# A nanobody against a nuclear transport factor 2 family protein

The surface covered by this nanobody was a stretch of β-sheet, with its neighboring loops and the start of a helix, on a nuclear transport factor 2 family protein from *Hymenobacter*. It mixed aliphatic and aromatic side chains with charges of both signs.

Target sequence: MEKEVVAVRDLIVQQAKHFLTEAGAFYPFGALLKTDGSLALIGIEDAEDVEPAKMVERLERQVWEQLAGGEALVGGIGVDLILRFSAETAPTDAVHIRLLAHYGYAIDYFITYRLAEDRLICDPLFDNEGTLTLE

Starting nanobody sequence: EVQLVESGGGLVQAGGFLRLSCELRGSTSGNYMDAWFRQAPGKEREFVAGMYYGRPIREFVKGRFTISRDNAKSTVYLQMSSLKPEDTAIYFCARIAVGYKGRPLNGTDYWGRGTQVTVSS

Residues were numbered sequentially along each chain, with no antibody numbering scheme. At each step, a script edited the current lead, the best nanobody up to that point. Every structure, and every gain, loss or lack of change in binding, was a computational estimate rather than a measurement.

## CDR2 on the sheet and CDR3 along a strand

Step 1 combined Tyr53Glu in CDR2 with Leu105Pro in CDR3. Tyr53 had rested against the target's His96 and Arg98, while Leu105 only grazed its Arg84. In the modelled complex, the variant bound less favorably than the starting design, which remained the current lead. Glu53 formed a salt bridge with target Arg98 but sat near the like-charged target Glu60, and Pro105 made no lasting contact. The nanobody shifted, and its Tyr52, Arg55 and Pro56 lost contacts. Either the new charge or proline's constraint on the backbone could have been responsible.

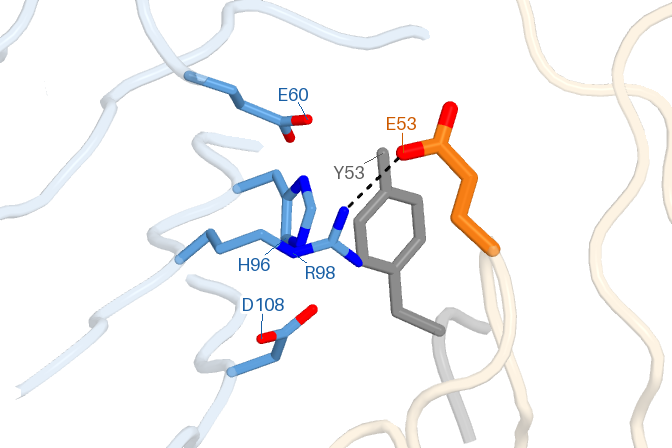
Tyr53Glu, with the old side chain in gray, the new one in orange, and target Glu60, His96, Arg98 and Asp108 in blue. In every panel, a dashed line is a polar contact in that particular model; a bond that most other predictions lack is treated as absent in the text.

Step 2 paired Tyr52Phe with Ile57Leu. Tyr52 had lain against target Leu81, His96 and Phe110, and Ile57 against target Phe85 and Phe110. Predicted binding went down sharply, and the pair was dropped. The nanobody could no longer be placed reliably, so there were no new contacts to read. Both edits were chemically conservative, one removing a hydroxyl and the other moving a branch point, and their effects could not be separated.

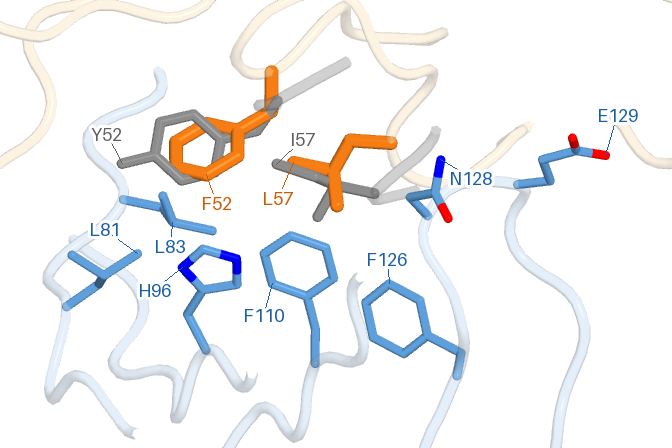
Tyr52Phe and Ile57Leu, with target residues including Leu81, Leu83, His96 and Phe110.

Step 3 made Gly99Arg in CDR3, where the glycine had shared a backbone hydrogen bond with target Ile82. Computed recognition of the target was far poorer, and the edit was discarded. No dependable binding position emerged. A long, charged side chain may have been hard to accommodate where the two backbones met in this design.

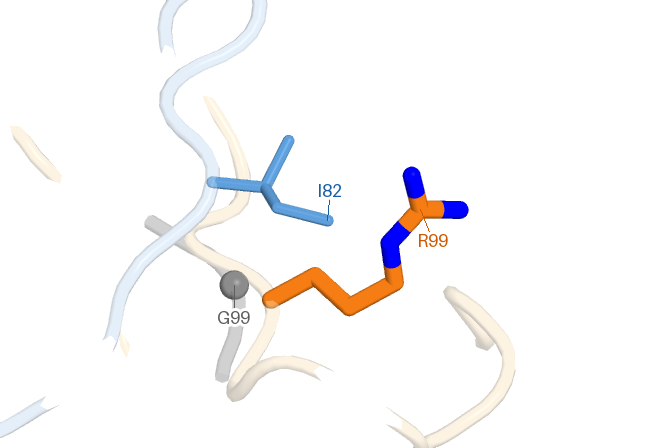
Gly99Arg beside target Ile82.

Step 4 made Tyr52His alone, replacing the ring that touched target Leu81, His96 and Phe110. Relative to the current lead, the modelled interaction became much weaker, and the tyrosine stayed. The geometry of the complex was uncertain. Histidine is smaller and more polar than tyrosine, and probably made a poor substitute on this largely hydrophobic patch.

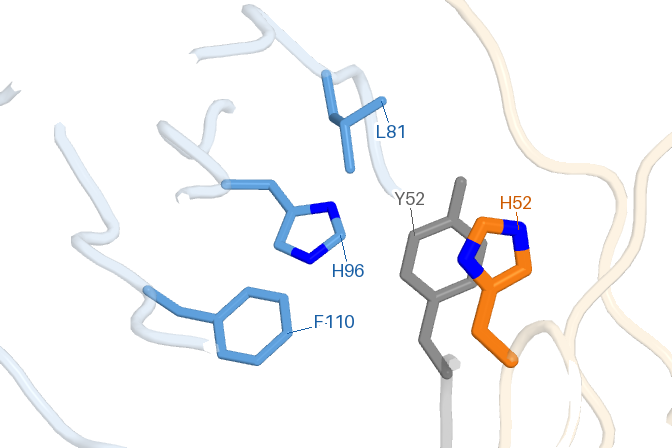
Tyr52His with target Leu81, His96 and Phe110.

Step 5 made Tyr100Gly. This CDR3 tyrosine had spanned Pro52 and Ala53 on the target's helix and Val79 and Leu81 on its strand. Predicted binding worsened greatly, so the edit was not kept. The variant had no well-defined position on the target. Removing the ring presumably cost buried surface, and glycine may also have loosened the loop.

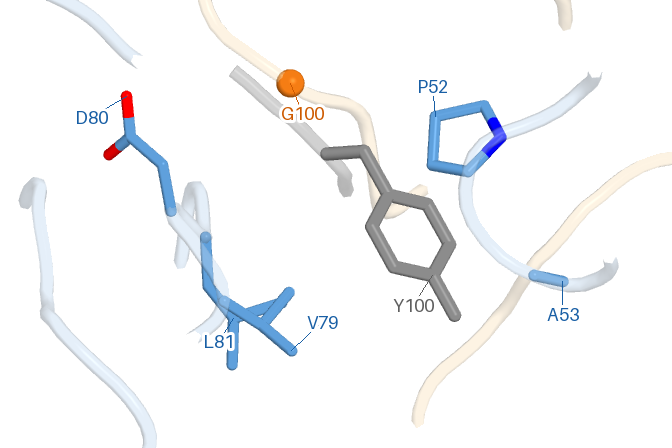
Tyr100Gly with target Pro52, Ala53, Val79, Asp80 and Leu81.

Step 6 combined Lys101Thr and Leu105Glu. Lys101 had formed a salt bridge with target Asp93 and hydrogen bonds with target Tyr113 and the backbones of target Gly24 and Asp80. It also touched target Ala25 and Ile82, whereas Leu105 merely brushed target Arg84. In the computed complex, the variant bound far less favorably than the current lead and was set aside. Its contacts could not be assigned. Threonine lacks lysine's reach and charge, which offered a likely explanation, although Glu105 may have contributed.

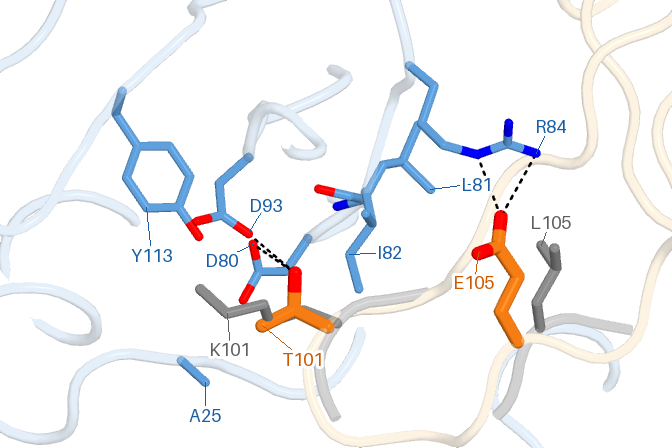
Lys101Thr and Leu105Glu, with target residues including Asp80, Arg84, Asp93 and Tyr113.

Step 7 paired Tyr52Ala with Ile57Lys. Between them, the old side chains had covered target Leu81, Phe85, His96 and Phe110. Expected binding fell steeply, and neither edit was retained. No trustworthy arrangement of the complex was found. Losing the ring, putting a charge beside the target's phenylalanines, or both could have disrupted the hydrophobic packing.

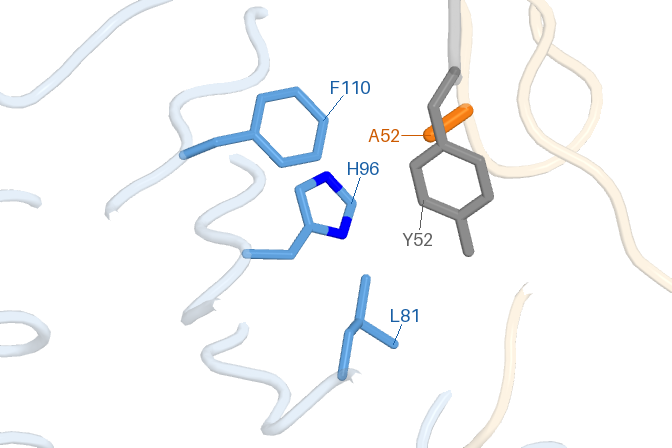
Tyr52Ala with target Leu81, His96 and Phe110.

Step 8 combined Tyr53Phe and Pro56His. Tyr53 had contacted target His96 and Arg98, and Pro56 had touched target Thr133. Recognition was predicted to be much poorer, leaving the current lead unchanged. The nanobody's placement was too uncertain to show why. The missing hydroxyl and the loss of proline's rigidity in CDR2 were both possible causes.

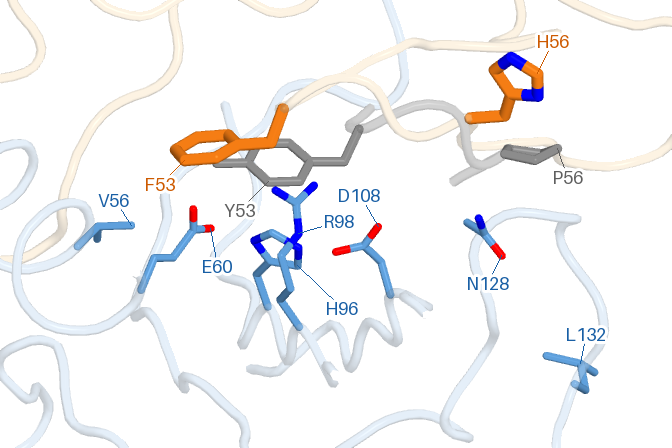
Tyr53Phe and Pro56His, with target residues including Glu60, His96, Arg98 and Asp108.

Step 9 made Gly99Ile, at the residue whose backbone paired with target Ile82. The edit made the computed interaction far weaker than that of the current lead, and it was discarded. As with arginine, no clear binding mode remained. Isoleucine is uncharged, which suggested that the starting design had trouble accommodating bulk here, regardless of charge.

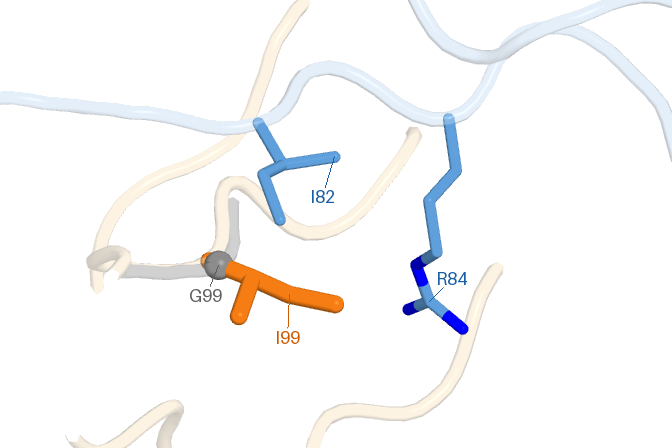
Gly99Ile with target Ile82 and Arg84.

## Around the target's Arg98 and Phe85

Step 10 made Tyr53Glu alone, replacing the ring that lay against target His96 and Arg98. Predicted binding improved, and this variant became the current lead. Glu53 formed a salt bridge with target Arg98, and the nanobody shifted. Its Met33 gained contact with target Leu83 and Phe110, its Arg55 met target Arg98, and its Glu44 no longer sat near target Glu88. In exchange, binder Phe47 left target Phe85, and binder Arg55 lost its hydrogen bond to the backbone of target Ala106. Charge pairing and the new seating probably both helped. The comparison also pointed to Leu105Pro as the liability in step 1.

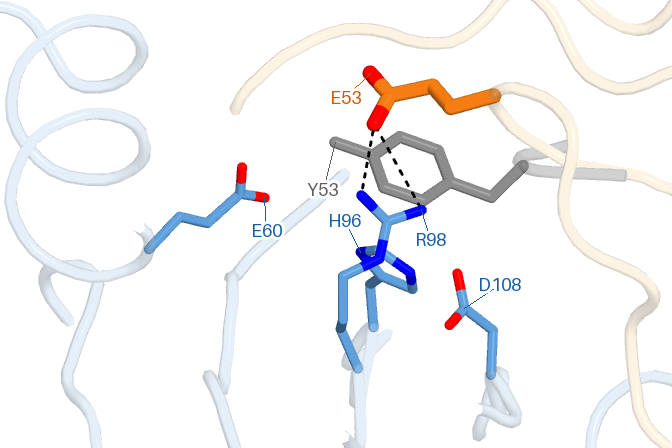
Tyr53Glu with target Glu60, His96, Arg98 and Asp108.

Step 11 combined Glu53Val and Ile96Trp. Glu53 had held the salt bridge to target Arg98, and Ile96 in CDR3 had nestled against target Leu83, Arg84 and Phe85. The variant was modelled to bind far less favorably than the current lead and was dropped. It could not be positioned with confidence. Valine cannot form the salt bridge, and tryptophan may have crowded the target's strand, but neither edit was tested alone.

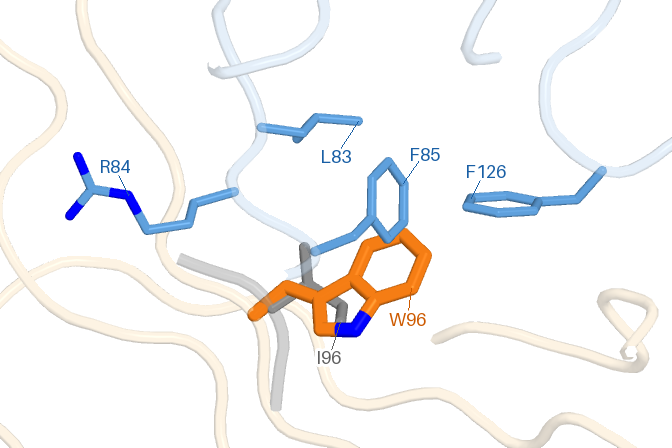
Ile96Trp, with the variant laid onto the earlier design's pose, beside target Leu83, Arg84, Phe85 and Phe126.

Step 12 paired Arg58Ala in CDR2 with Asp109Ser in CDR3. In the shifted complex, Arg58 had touched target Tyr109, while the binder's Asp109 lay against target Phe85 and Ser86 and hydrogen-bonded to the backbone of target Ala87. Computed binding went up, and both edits were carried forward. Ala58 contacted target Ile107 and Tyr109 and formed a backbone hydrogen bond with target Asp108. Ser109 stayed against target Phe85 and hydrogen-bonded to the target backbone there and at Ser86. Smaller side chains may have allowed a closer approach, although neither edit could be credited separately.

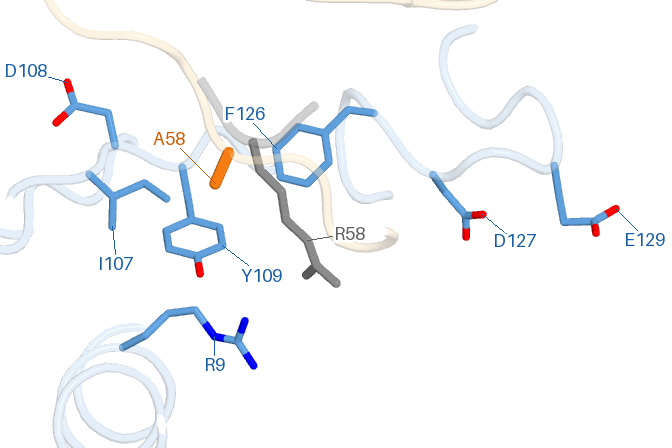
Arg58Ala, with target residues including Ile107, Asp108, Tyr109 and Phe126.

Step 13 made Ala58Asp. The alanine had touched target Ile107 and Tyr109 and paired with the backbone of target Asp108. Predicted recognition was intact but about the same, so the current lead kept alanine. Asp58 made the same contacts. This position seemed to work largely through its backbone, which would explain why it tolerated a small charged side chain.

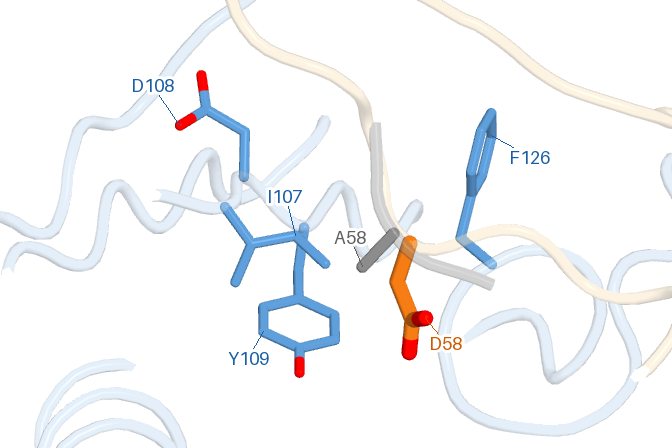
Ala58Asp with target Ile107, Asp108, Tyr109 and Phe126.

Step 14 made Ile96Val, trimming a side chain that by then rested only on target Phe85. Relative to the current lead, the modelled interaction was neither clearly stronger nor weaker, and isoleucine stayed. Val96 still reached target Phe85, which the binder's framework Trp111 now touched as well. Isoleucine's extra carbon apparently contributed little.

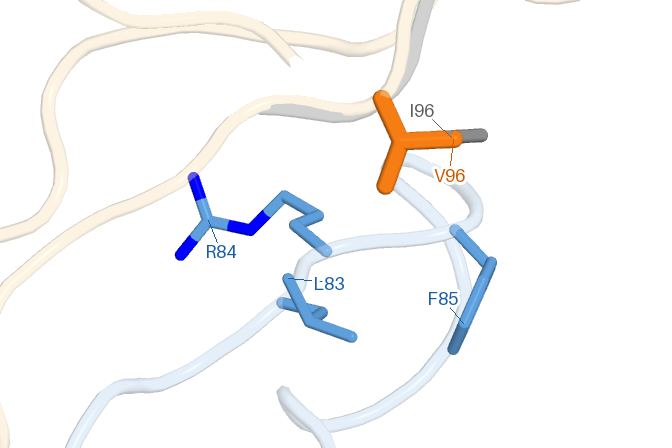
Ile96Val with target Leu83, Arg84 and Phe85.

## The target strands carrying Ile82 and Asp108

Step 15 made Leu105Ile. Once peripheral, this CDR3 leucine had come to lie against target Ile82 and Arg84. Binding was predicted to improve, and the variant became the current lead. Ile105 kept those contacts and added target Pro91, while binder Pro56 gained a backbone hydrogen bond with target Asp108. Branching closer to the backbone may have fitted this surface better and subtly adjusted how the nanobody sat.

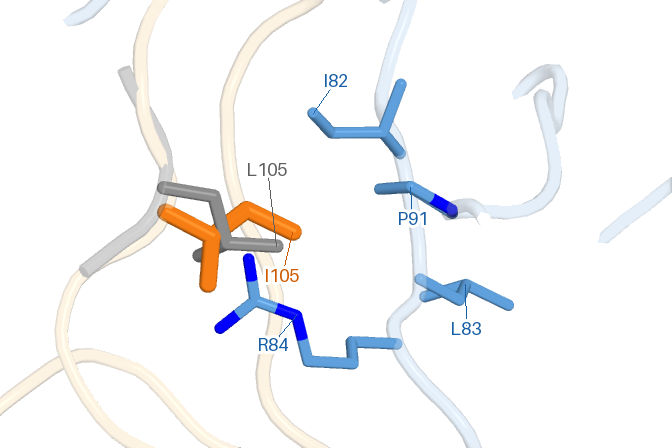
Leu105Ile with target Ile82, Leu83, Arg84 and Pro91.

Step 16 made Arg55Gly in CDR2. The arginine had lain along target Arg98, Ala106 and Asp108, bringing two positive charges close together. In the modelled complex, the variant bound less favorably than the current lead, so arginine was retained. Gly55 had no persistent contact with the target. The long side chain's packing probably outweighed any repulsion, and glycine may also have made the loop more flexible.

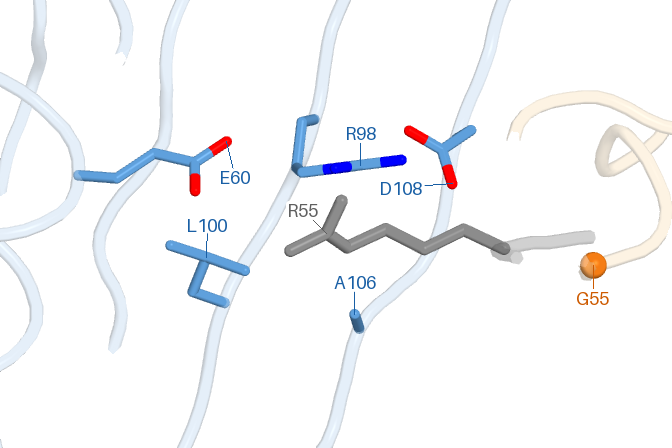
Arg55Gly with target Glu60, Arg98, Leu100, Ala106 and Asp108.

Step 17 made Gly99Val, where the glycine still shared its backbone hydrogen bond with target Ile82. Computed binding stayed about level, and the current lead kept glycine. Val99 preserved that bond. Binder Lys101 gained contact with target Ile82 but lost its hydrogen bond to target Gly24 and its packing against target Asp93, and binder Pro56 lost its bond to target Asp108. Glycine was therefore not essential in this background. Valine may have fitted because it is smaller than arginine or isoleucine, or the revised interface may have been more forgiving.

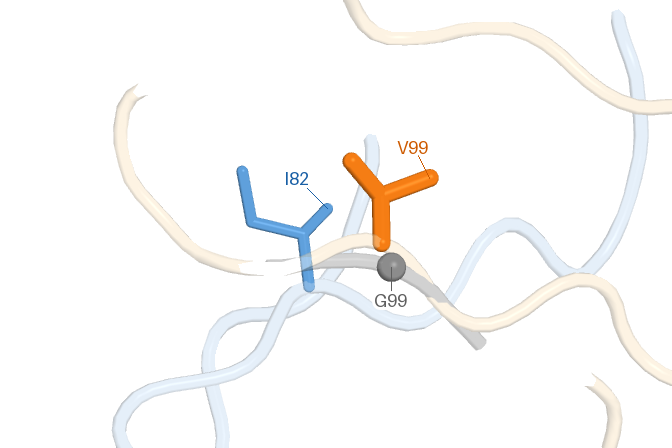
Gly99Val beside target Ile82.

Step 18 applied Tyr100Gly to the current lead, in which the ring still touched target Pro52, Ala53, Val79 and Leu81. Predicted recognition was poorer, and the tyrosine stayed. Gly100 only skimmed target Asp80 and Ile82, and the backbone of binder Gly107 lost a hydrogen bond to target Arg84. The loss was less severe than in step 5, perhaps because contacts gained since then held the nanobody in place. In both backgrounds, the ring appeared to supply useful packing.

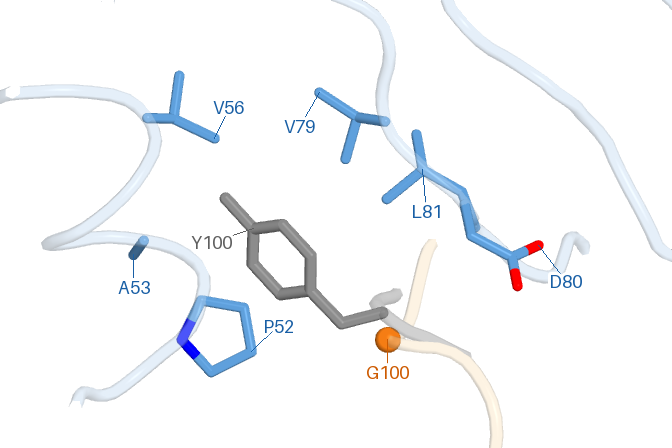
Tyr100Gly with target Pro52, Ala53, Val56, Val79, Asp80 and Leu81.

## The whole interface

The best design overall came from step 15 and carried Tyr53Glu, Arg58Ala, Leu105Ile and Asp109Ser. It was predicted to bind far better than the starting nanobody, with a confidently modelled interface.

Final nanobody sequence: EVQLVESGGGLVQAGGFLRLSCELRGSTSGNYMDAWFRQAPGKEREFVAGMYEGRPIAEFVKGRFTISRDNAKSTVYLQMSSLKPEDTAIYFCARIAVGYKGRPINGTSYWGRGTQVTVSS

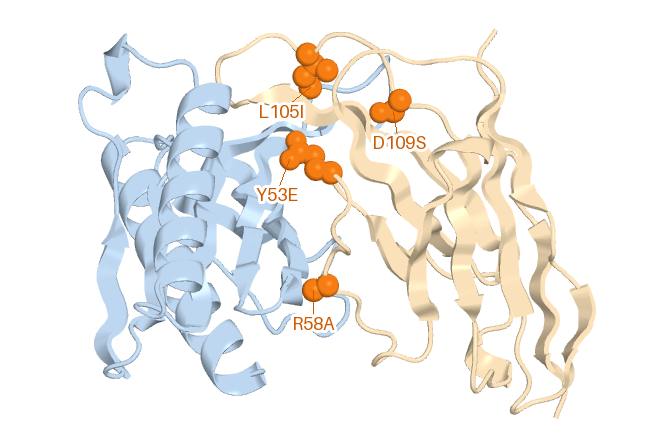
The whole final complex, with the target in pale blue, the binder in pale orange and the side chains that differ from the start as orange spheres.

The predictions favored a binder that paired its backbone with the target's strands: Ala97 and Gly99 with target Arg84 and Ile82, and Pro56 and Ala58 with target Asp108. In CDR3, they favored Tyr100 between the target's helix and strand, and isoleucine over leucine at position 105, near target Pro91. Binder Lys101 supplied a long, positive side chain to target Asp93, although it was only ever replaced alongside another edit. Either isoleucine or valine served at binder position 96.

In CDR2, the predictions favored Tyr52 over target Leu81, His96 and Phe110, glutamate at position 53 facing target Arg98, and arginine rather than glycine at 55. Alanine and aspartate did about equally well at binder position 58, and the computed gain from alanine came jointly with binder Ser109.

On the binder, the predictions argued against histidine at 52, glycine at 55 or 100, and probably proline at 105. Position 99 called for caution with bulk: arginine and isoleucine sharply reduced predicted binding in the starting design, and valine, though tolerated later, offered no advantage over glycine.